# Editing a minibinder against a Kochitakasuvirus structural protein

The target was a structural protein from Kochitakasuvirus, or possibly one domain of it.

Target sequence: MALKYSSGLRNSMIADQPLRNLLTGSVIRIYSGSAPATADATLGSAVLLVEISVNGSGNGVSFESTVSNGTLTKSLSEVWNGTCVATGTASFFRMVQPTDDGSASNIDPRIQGTVAVSGADMNITQPNLTSGAVQSLEYFYLTMPES

Starting minibinder: DSSLSIFMRLYDEGSRKIYRKYLKAVKEALKKLPEFSGFSEQEYKMMAEFLFDEASELYPDLSLEEQEKEIKKYLKENPKEFKEEFEKYLKEAQ

Co-folded model of the target and the binder:
Amino acid sequence: MALKYSSGLRNSMIADQPLRNLLTGSVIRIYSGSAPATADATLGSAVLLVEISVNGSGNGVSFESTVSNGTLTKSLSEVWNGTCVATGTASFFRMVQPTDDGSASNIDPRIQGTVAVSGADMNITQPNLTSGAVQSLEYFYLTMPES
Amino acid sequence: DSSLSIFMRLYDEGSRKIYRKYLKAVKEALKKLPEFSGFSEQEYKMMAEFLFDEASELYPDLSLEEQEKEIKKYLKENPKEFKEEFEKYLKEAQ
């Protein structure tokens, strides 16, 4: 499985800021429907199921300040969760700034990946999400591999 | 490849409570094994998370309680092998 990176993320990492700075303050949005072919593409008919944020507040996430082994790690002091706003089968996610509206963009920093019970970028214990149910992301590790 | 790799899992509220209970048990089991001395609390947490992710792939029909038992058995029988596997995972190159 391979993540998809928006043009905005890729360009900013190369030219402007470290990955941690670009992802700090992001939220993670989980959708039903067909994943867009690229992270730049509009969401189309995808339906938002849940937005994961700090305490479900809409406030974006932060990471552990100590980095080892090229790995960006969820803050140990934060709870990353959200309440589902729709019922559906989770199929993909985007990690984005809260102001991202999901439209076509070559400047917004985004990471997009698959969601499934196993073998996905985000694995999920129950892929059929129900409006009103709370979902929690218990751990998050993002690694730049050595080779 | 040099692409980023990601490790994360989403839990409903009921599963989250059960998971956290058994994750703590596996962390404590790791701390008692001599092969795993000297790691940080965060590293023990990450090892336990890795073990449950692998167990869910290998034993999808087992409950979290049953998976915890399999993990503890694996750790008792294969501590050096797991340590090497986990260190490879951290590098994502092996």

Every structure and binding effect described here was computed, not measured.

## Trial 1: Ser15→Leu

Ser15→Leu was predicted to impair binding. Ser15, in the binder's first helix, had only grazed the target's Thr125, yet the leucine variant could not be placed reliably on the target. A larger, hydrophobic side chain may have fitted poorly there, but so faint a contact explained little. The starting design remained the running best.

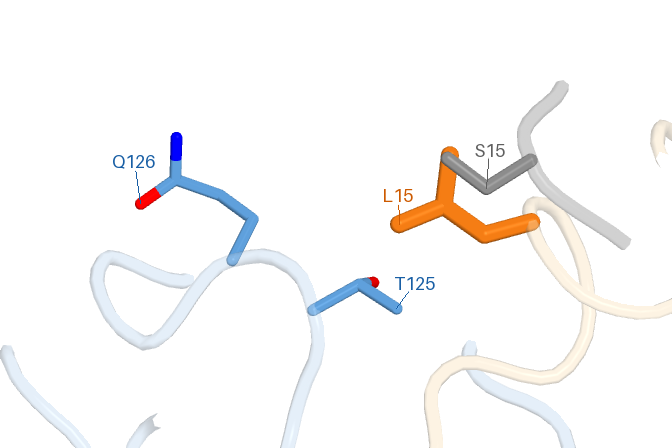
Ser15→Leu near target Thr125 and Gln126, with the variant laid onto the earlier pose, the old side chain gray, the new one orange and target residues blue. Each close-up shows one of several predicted models, with close polar atoms joined by dashes; the text counts only contacts that most of the models share.

## Trial 2: Arg9→Val

When it came to Arg9→Val, modelled binding got worse. Arg9, on the binder's strand, had lain against target Asn123 and Tyr139 and made a backbone hydrogen bond to Glu138. Valine left the binding mode uncertain. Although it generally suits strands, it probably lacked the reach or charge needed here. Arg9 stayed.

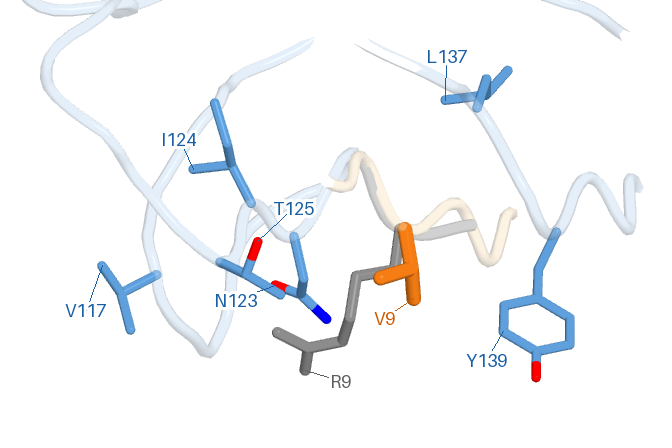
Arg9→Val with target Asn123, Thr125 and Tyr139.

## Trial 3: Asp12→Thr

The Asp12→Thr variant was expected to bind more weakly than the running best. Asp12, at the end of the binder's strand, had only brushed target Thr125, Gln126, Val134 and Gln135. Threonine removed the charge, and no dependable pose emerged. These light contacts did not account for the loss, and the edit was dropped.

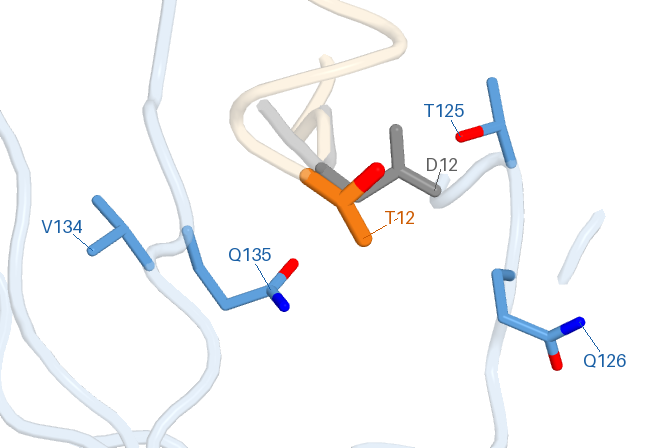
Asp12→Thr with target Thr125, Gln126, Val134 and Gln135.

## Trial 4: Lys45→Val

Per the model, Lys45→Val probably enhanced recognition of the target. Lys45, in the binder's second helix, had hovered at the edge of target Glu138, Tyr139 and Tyr141, whereas valine settled against Tyr139. Elsewhere, binder Arg9 gained contact with target Thr125, binder Tyr11 with Tyr139, and binder Asp12 with Gln126.

A compact hydrophobic group may have suited the tyrosine ring better than a mobile, charged one. This variant became the running best.

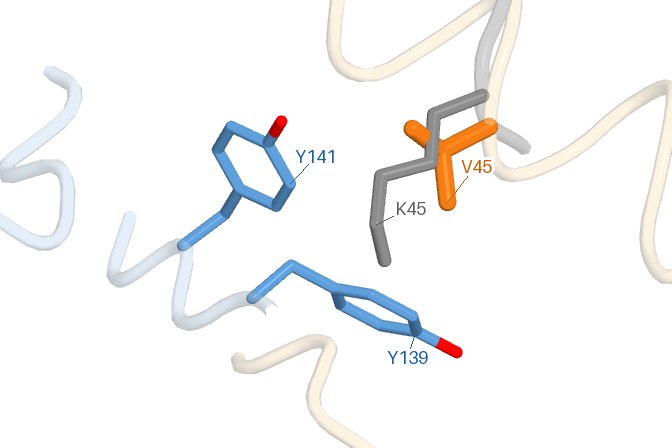
Lys45→Val with target Tyr139 and Tyr141, the old binder laid onto the new pose.

## Trial 5: Asp12→Leu

The binder with Asp12→Leu was predicted to bind far less avidly than the running best. By now binder Asp12 was hydrogen-bonding to target Thr125 and resting on Gln126. Leucine, whose side chain cannot hydrogen-bond, gave no trustworthy pose. Since threonine had also fared poorly, the small carboxylate itself may have mattered, beyond polarity alone. Asp12 was kept.

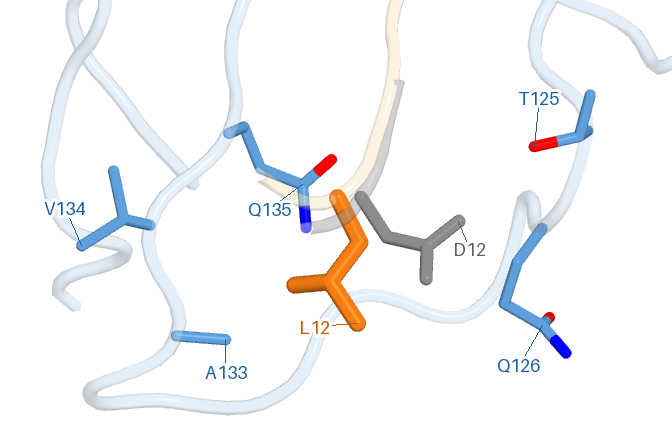
Asp12→Leu with target Thr125, Gln126 and Val134.

## Trial 6: Arg9→Phe

Arg9→Phe severely impaired computed binding. Binder Arg9 had stretched across target Asn123, Thr125 and Tyr139, a fairly polar patch, and with phenylalanine the complex became uncertain. A small and a large hydrophobic residue had now both lost ground, suggesting that the site wanted flexibility or positive charge more than bulk. The edit was discarded.

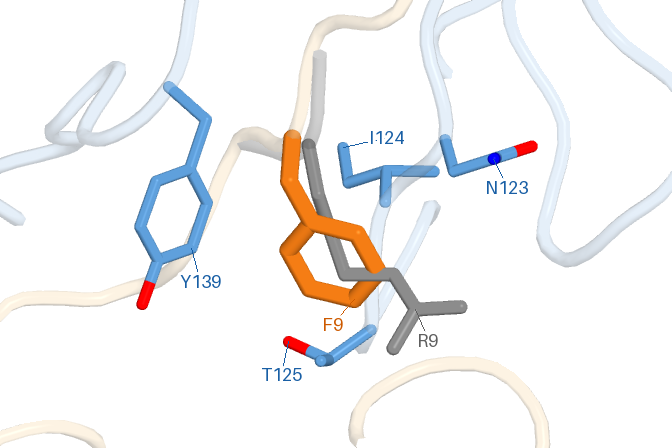
Arg9→Phe with target Asn123, Ile124, Thr125 and Tyr139.

## Trial 7: Arg16→Glu

With Arg16→Glu, predicted binding got much worse. Arg16, in the binder's first helix, had touched target Ser136 and formed a salt bridge with Glu138. The edit put a negative charge beside that same glutamate, and binder Ser15 also lost its contact with target Thr125. Turning attraction into repulsion was the likely cause. Arg16 was retained.

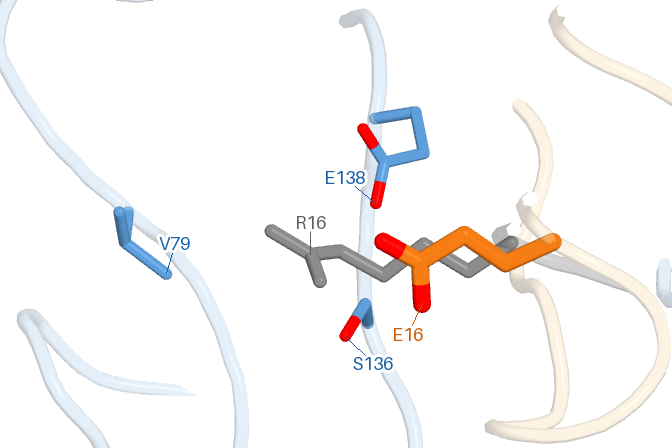
Arg16→Glu with target Val79, Ser136 and Glu138.

## Trial 8: Asp1→Arg + Glu13→Arg + Ser15→Met + Glu41→Asp

The Asp1→Arg + Glu13→Arg + Ser15→Met + Glu41→Asp variant was expected to bind far more weakly than the running best. The binder's terminal Asp1 had made no lasting contact. Its helical residues Glu13 and Glu41 had skimmed target Val134 and Tyr141, respectively, while Ser15 had rested on Thr125.

The variant had no reliable pose. Enlarging Ser15 echoed the first trial, but the set also reversed two charges, so no single edit could be blamed. None was kept.

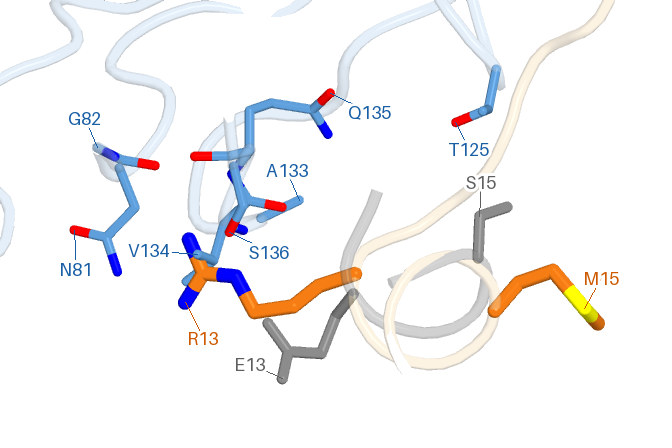
Ser15→Met + Glu13→Arg near target Thr125, Val134 and Gln135, with the variant laid onto the earlier pose.

## Trial 9: Ile6→Tyr + Tyr11→Thr + Glu13→Trp + Gln42→Tyr

Per the model, Ile6→Tyr + Tyr11→Thr + Glu13→Trp + Gln42→Tyr probably did great harm to recognition. On the binder's strand, Ile6 had nestled among target Leu3, Asp121, Phe140 and Leu142, while Tyr11 had covered Thr125, Glu138 and Tyr139 and paired its backbone with Ser136. From the helices, binder Glu13 had grazed target Val134 and binder Gln42 had met Tyr141.

No convincing complex formed. Crowding at position 6 and loss of the ring at position 11 were both plausible causes, but neither was isolated. The running best stood.

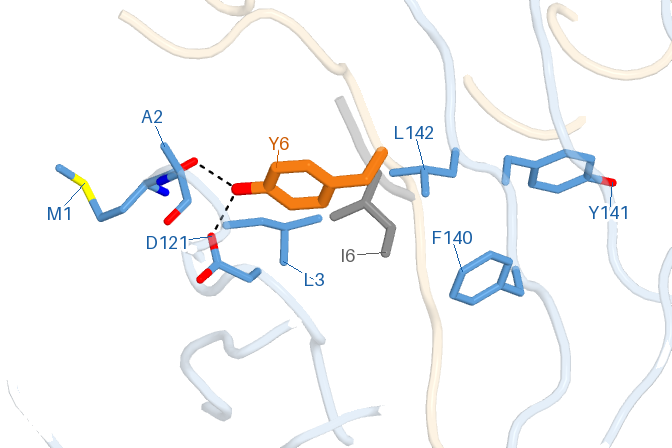
Ile6→Tyr with target Leu3, Asp121, Phe140 and Leu142.

## Trial 10: Asp1→Ser + Phe7→Leu + Leu10→Ile + Ala93→Pro

The binder with Asp1→Ser + Phe7→Leu + Leu10→Ile + Ala93→Pro was predicted to bind far more avidly than the running best. On the binder's strand, Leu7 kept phenylalanine's contacts with target Tyr139 and Tyr141. Ile10 occupied leucine's largely hydrophobic pocket, lined by target Ile30, Met122, Ile124 and Leu137, though it no longer reached Ile52.

Neither Asp1 nor Ala93, in the binder's terminal loops, had made steady contact. Now Ser1 brushed target Pro145 and Ser147, and Pro93 lay against Thr143 and Pro145. Binder Arg9 gained backbone hydrogen bonds to target Glu138 and Tyr139, while binder Arg9 and Asp12 loosened their hold on Thr125 and Tyr11 left Tyr139.

Better strand pairing and a newly anchored tail may both have helped, but the credit belonged to the set. All four edits entered the running best.

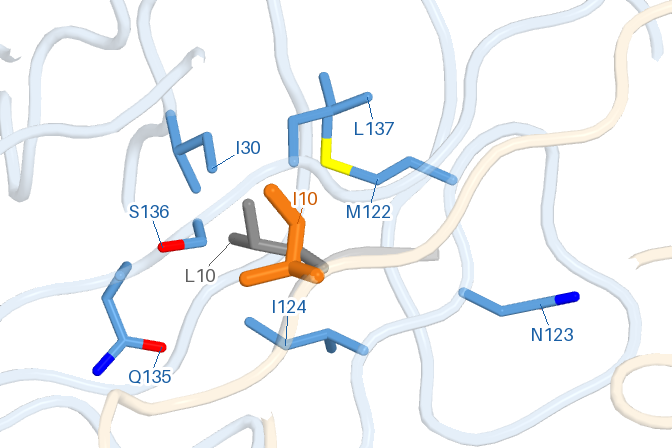
Leu10→Ile with target Ile30, Met122, Ile124 and Leu137.

## Trial 11: Ser3→Thr

Ser3→Thr impaired modelled binding. In the binder's opening loop, Ser3 had lightly touched target Tyr5, Thr143 and Pro145. Threonine kept the hydroxyl, added a methyl group and lost only the faint Thr143 contact, too little to explain the result. Ser3 stayed.

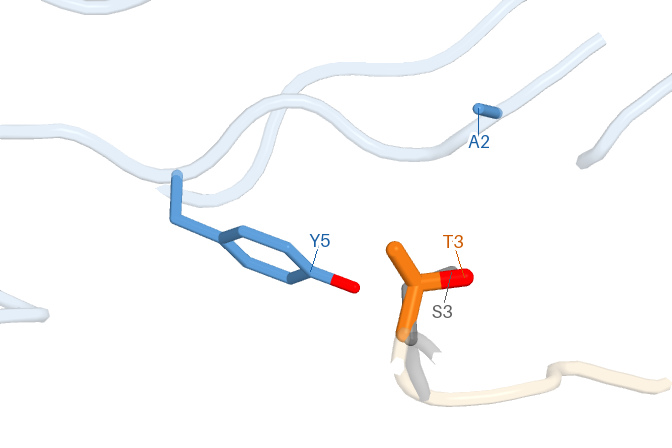
Ser3→Thr with target Ala2 and Tyr5.

## Trial 12: Arg9→Lys

When it came to Arg9→Lys, predicted binding stayed about where it was. Lysine still lay on target Asn123 and Tyr139 and kept the backbone bond to Glu138, but gave up arginine's hydrogen bonds to Tyr139. Binder Asp12 and Ser15 gained contacts with target Thr125, while binder Asp53 lost its packing against Tyr139.

Set beside valine and phenylalanine, this suggested that a long, flexible, positive side chain was what counted. With no clear gain, the running best kept Arg9.

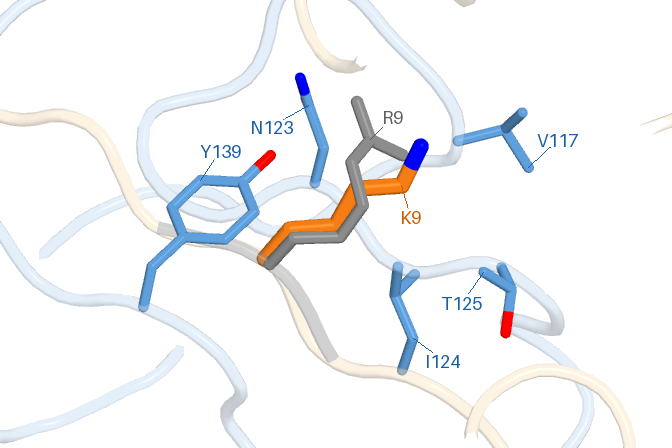
Arg9→Lys with target Asn123, Thr125 and Tyr139.

## Trial 13: Ile6→Arg + Tyr11→Arg + Glu13→Leu + Asp53→Tyr

The Ile6→Arg + Tyr11→Arg + Glu13→Leu + Asp53→Tyr variant was expected to bind much more weakly than the running best. Binder Ile6 had sat among target Leu3, Phe140 and Leu142, and binder Tyr11 on Thr125 and Glu138. Binder Glu13 now paired its backbone with target Val134, and Asp53, in the second helix, hydrogen-bonded to target Tyr139.

The variant could not be positioned with confidence. A charge in the hydrophobic site at position 6 was a reasonable suspect, though the other edits could also have contributed. All were dropped.

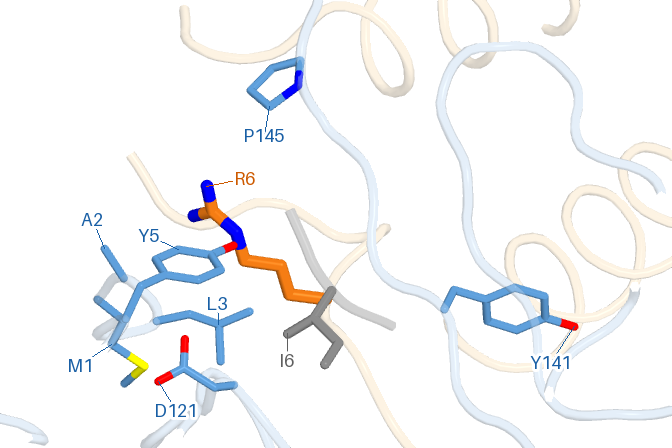
Ile6→Arg with target Leu3, Tyr5, Asp121 and Tyr141.

## Trial 14: Glu49→Asp

Per the model, Glu49→Asp probably impaired recognition severely. From the binder's second helix, Glu49 had spanned target Tyr139 and Tyr141, hydrogen-bonding to the latter. Aspartate, one methylene shorter, engaged only Tyr139 and bonded to it instead.

Binder Asp53 lost its hold on that tyrosine, and binder Arg9 its backbone bond to it. New packing of binder Gln42 on target Tyr141 and binder Val45 on Tyr139 did not compensate. The charge was unchanged, so reach appeared to be decisive. Glu49 was kept.

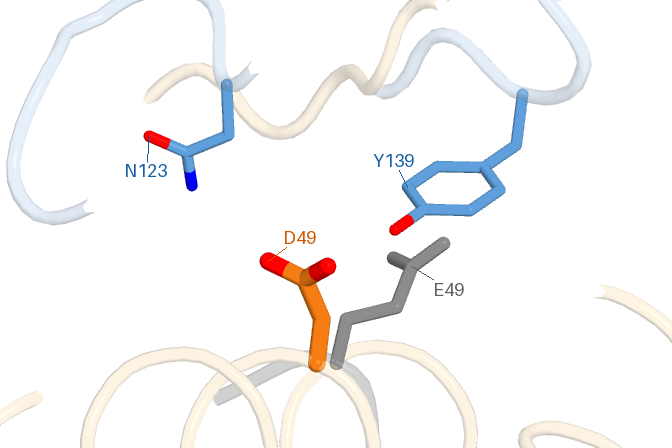
Glu49→Asp with target Asn123 and Tyr139, the old binder laid onto the new pose.

## Trial 15: Ser5→Gly + Leu7→Thr + Ile10→Leu + Val45→Lys

The binder with Ser5→Gly + Leu7→Thr + Ile10→Leu + Val45→Lys was predicted to bind less avidly than the running best. Along the binder's strand, Gly5 kept the backbone bond to target Thr143, Thr7 still met Tyr139 and Tyr141, and Leu10 regained Ile52. Binder position 45 made only glancing contacts before and after.

The losses lay elsewhere: binder Arg9 shed its hydrogen bonds to target Tyr139, and binder Pro93 slipped off Pro145. Glycine's flexibility or the reversal of earlier edits may have loosened the fit, but these effects could not be separated. The set was discarded.

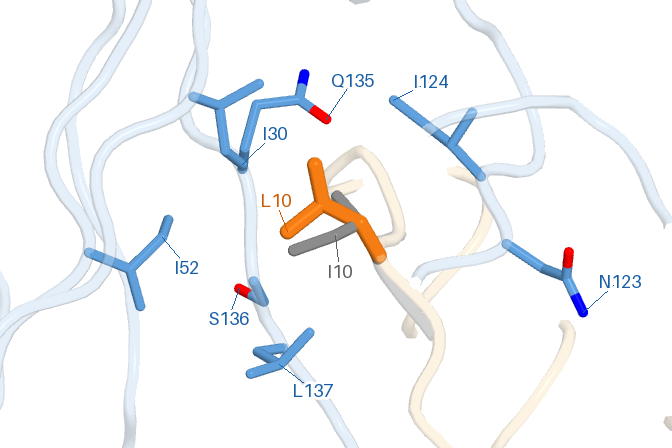
Ile10→Leu with target Ile30, Ile52, Ile124 and Leu137.

## Trial 16: Ile10→Gln

Ile10→Gln greatly impaired computed binding. Glutamine preserved the strand's backbone pairing and added hydrogen bonds to target Thr125 and Gln135, but lost isoleucine's packing against Ile30, Met122, Ser136 and Leu137. Binder Glu49 also came close to the like-charged target Glu138.

New hydrogen bonds, including some from binder Gln42 and Asp53, apparently could not repay the loss of hydrophobic filling. Ile10 stayed.

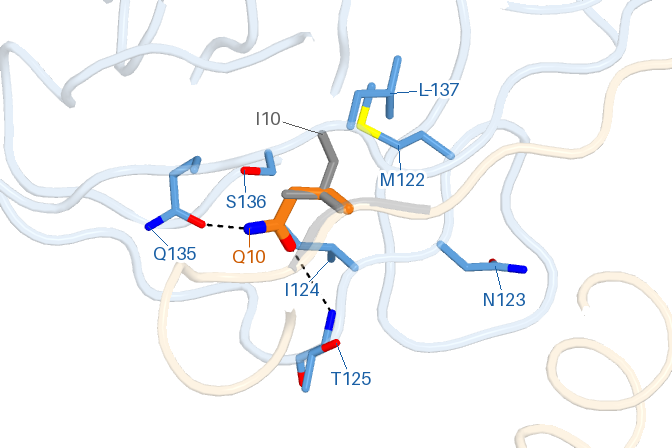
Ile10→Gln with target Met122, Ile124, Thr125, Gln135 and Leu137.

## The overall best design

The best design came from trial 10 and carried Asp1→Ser + Phe7→Leu + Leu10→Ile + Lys45→Val + Ala93→Pro. Its interface was modelled with confidence, and its predicted binding was far better than that of the starting design.

Final sequence: SSSLSILMRIYDEGSRKIYRKYLKAVKEALKKLPEFSGFSEQEYVMMAEFLFDEASELYPDLSLEEQEKEIKKYLKENPKEFKEEFEKYLKEPQ

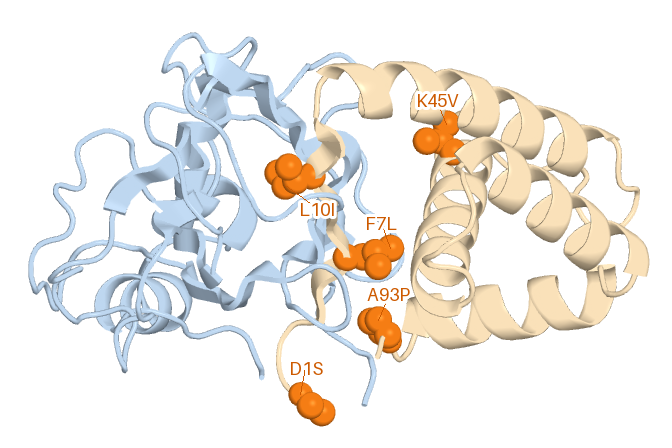
The whole final complex, with the target pale blue, the binder pale orange and the side chains that differ from the start as orange spheres.

## What the predictions favored

The predictions favored a binder strand that paired its backbone with target Asn123 and Thr125 on one side and the stretch from Ser136 to Thr143 on the other. Binder Leu4, Ile6, Met8 and Ile10 supplied the hydrophobic face. Position 10 accepted isoleucine or leucine but not glutamine, while the evidence for keeping Ile6 and Tyr11 came only from combined edits.

Binder position 9 preferred arginine or lysine to a hydrophobic residue, and position 12 preferred aspartate to threonine or leucine. Small serines did best at positions 3 and 15, for less clear reasons.

Target Glu138 called for positive partners, supplied by binder Arg16 and Arg20, and an acid at position 16 was costly. Around target Tyr139 and Tyr141, the predictions favored valine over lysine at binder position 45 and the full length of glutamate at position 49. Leu7 and Pro93 belonged to the best combination, though neither was tested alone. The main things to avoid were polar groups in the hydrophobic pocket, negative charge beside Glu138 and side chains too short to reach their partners.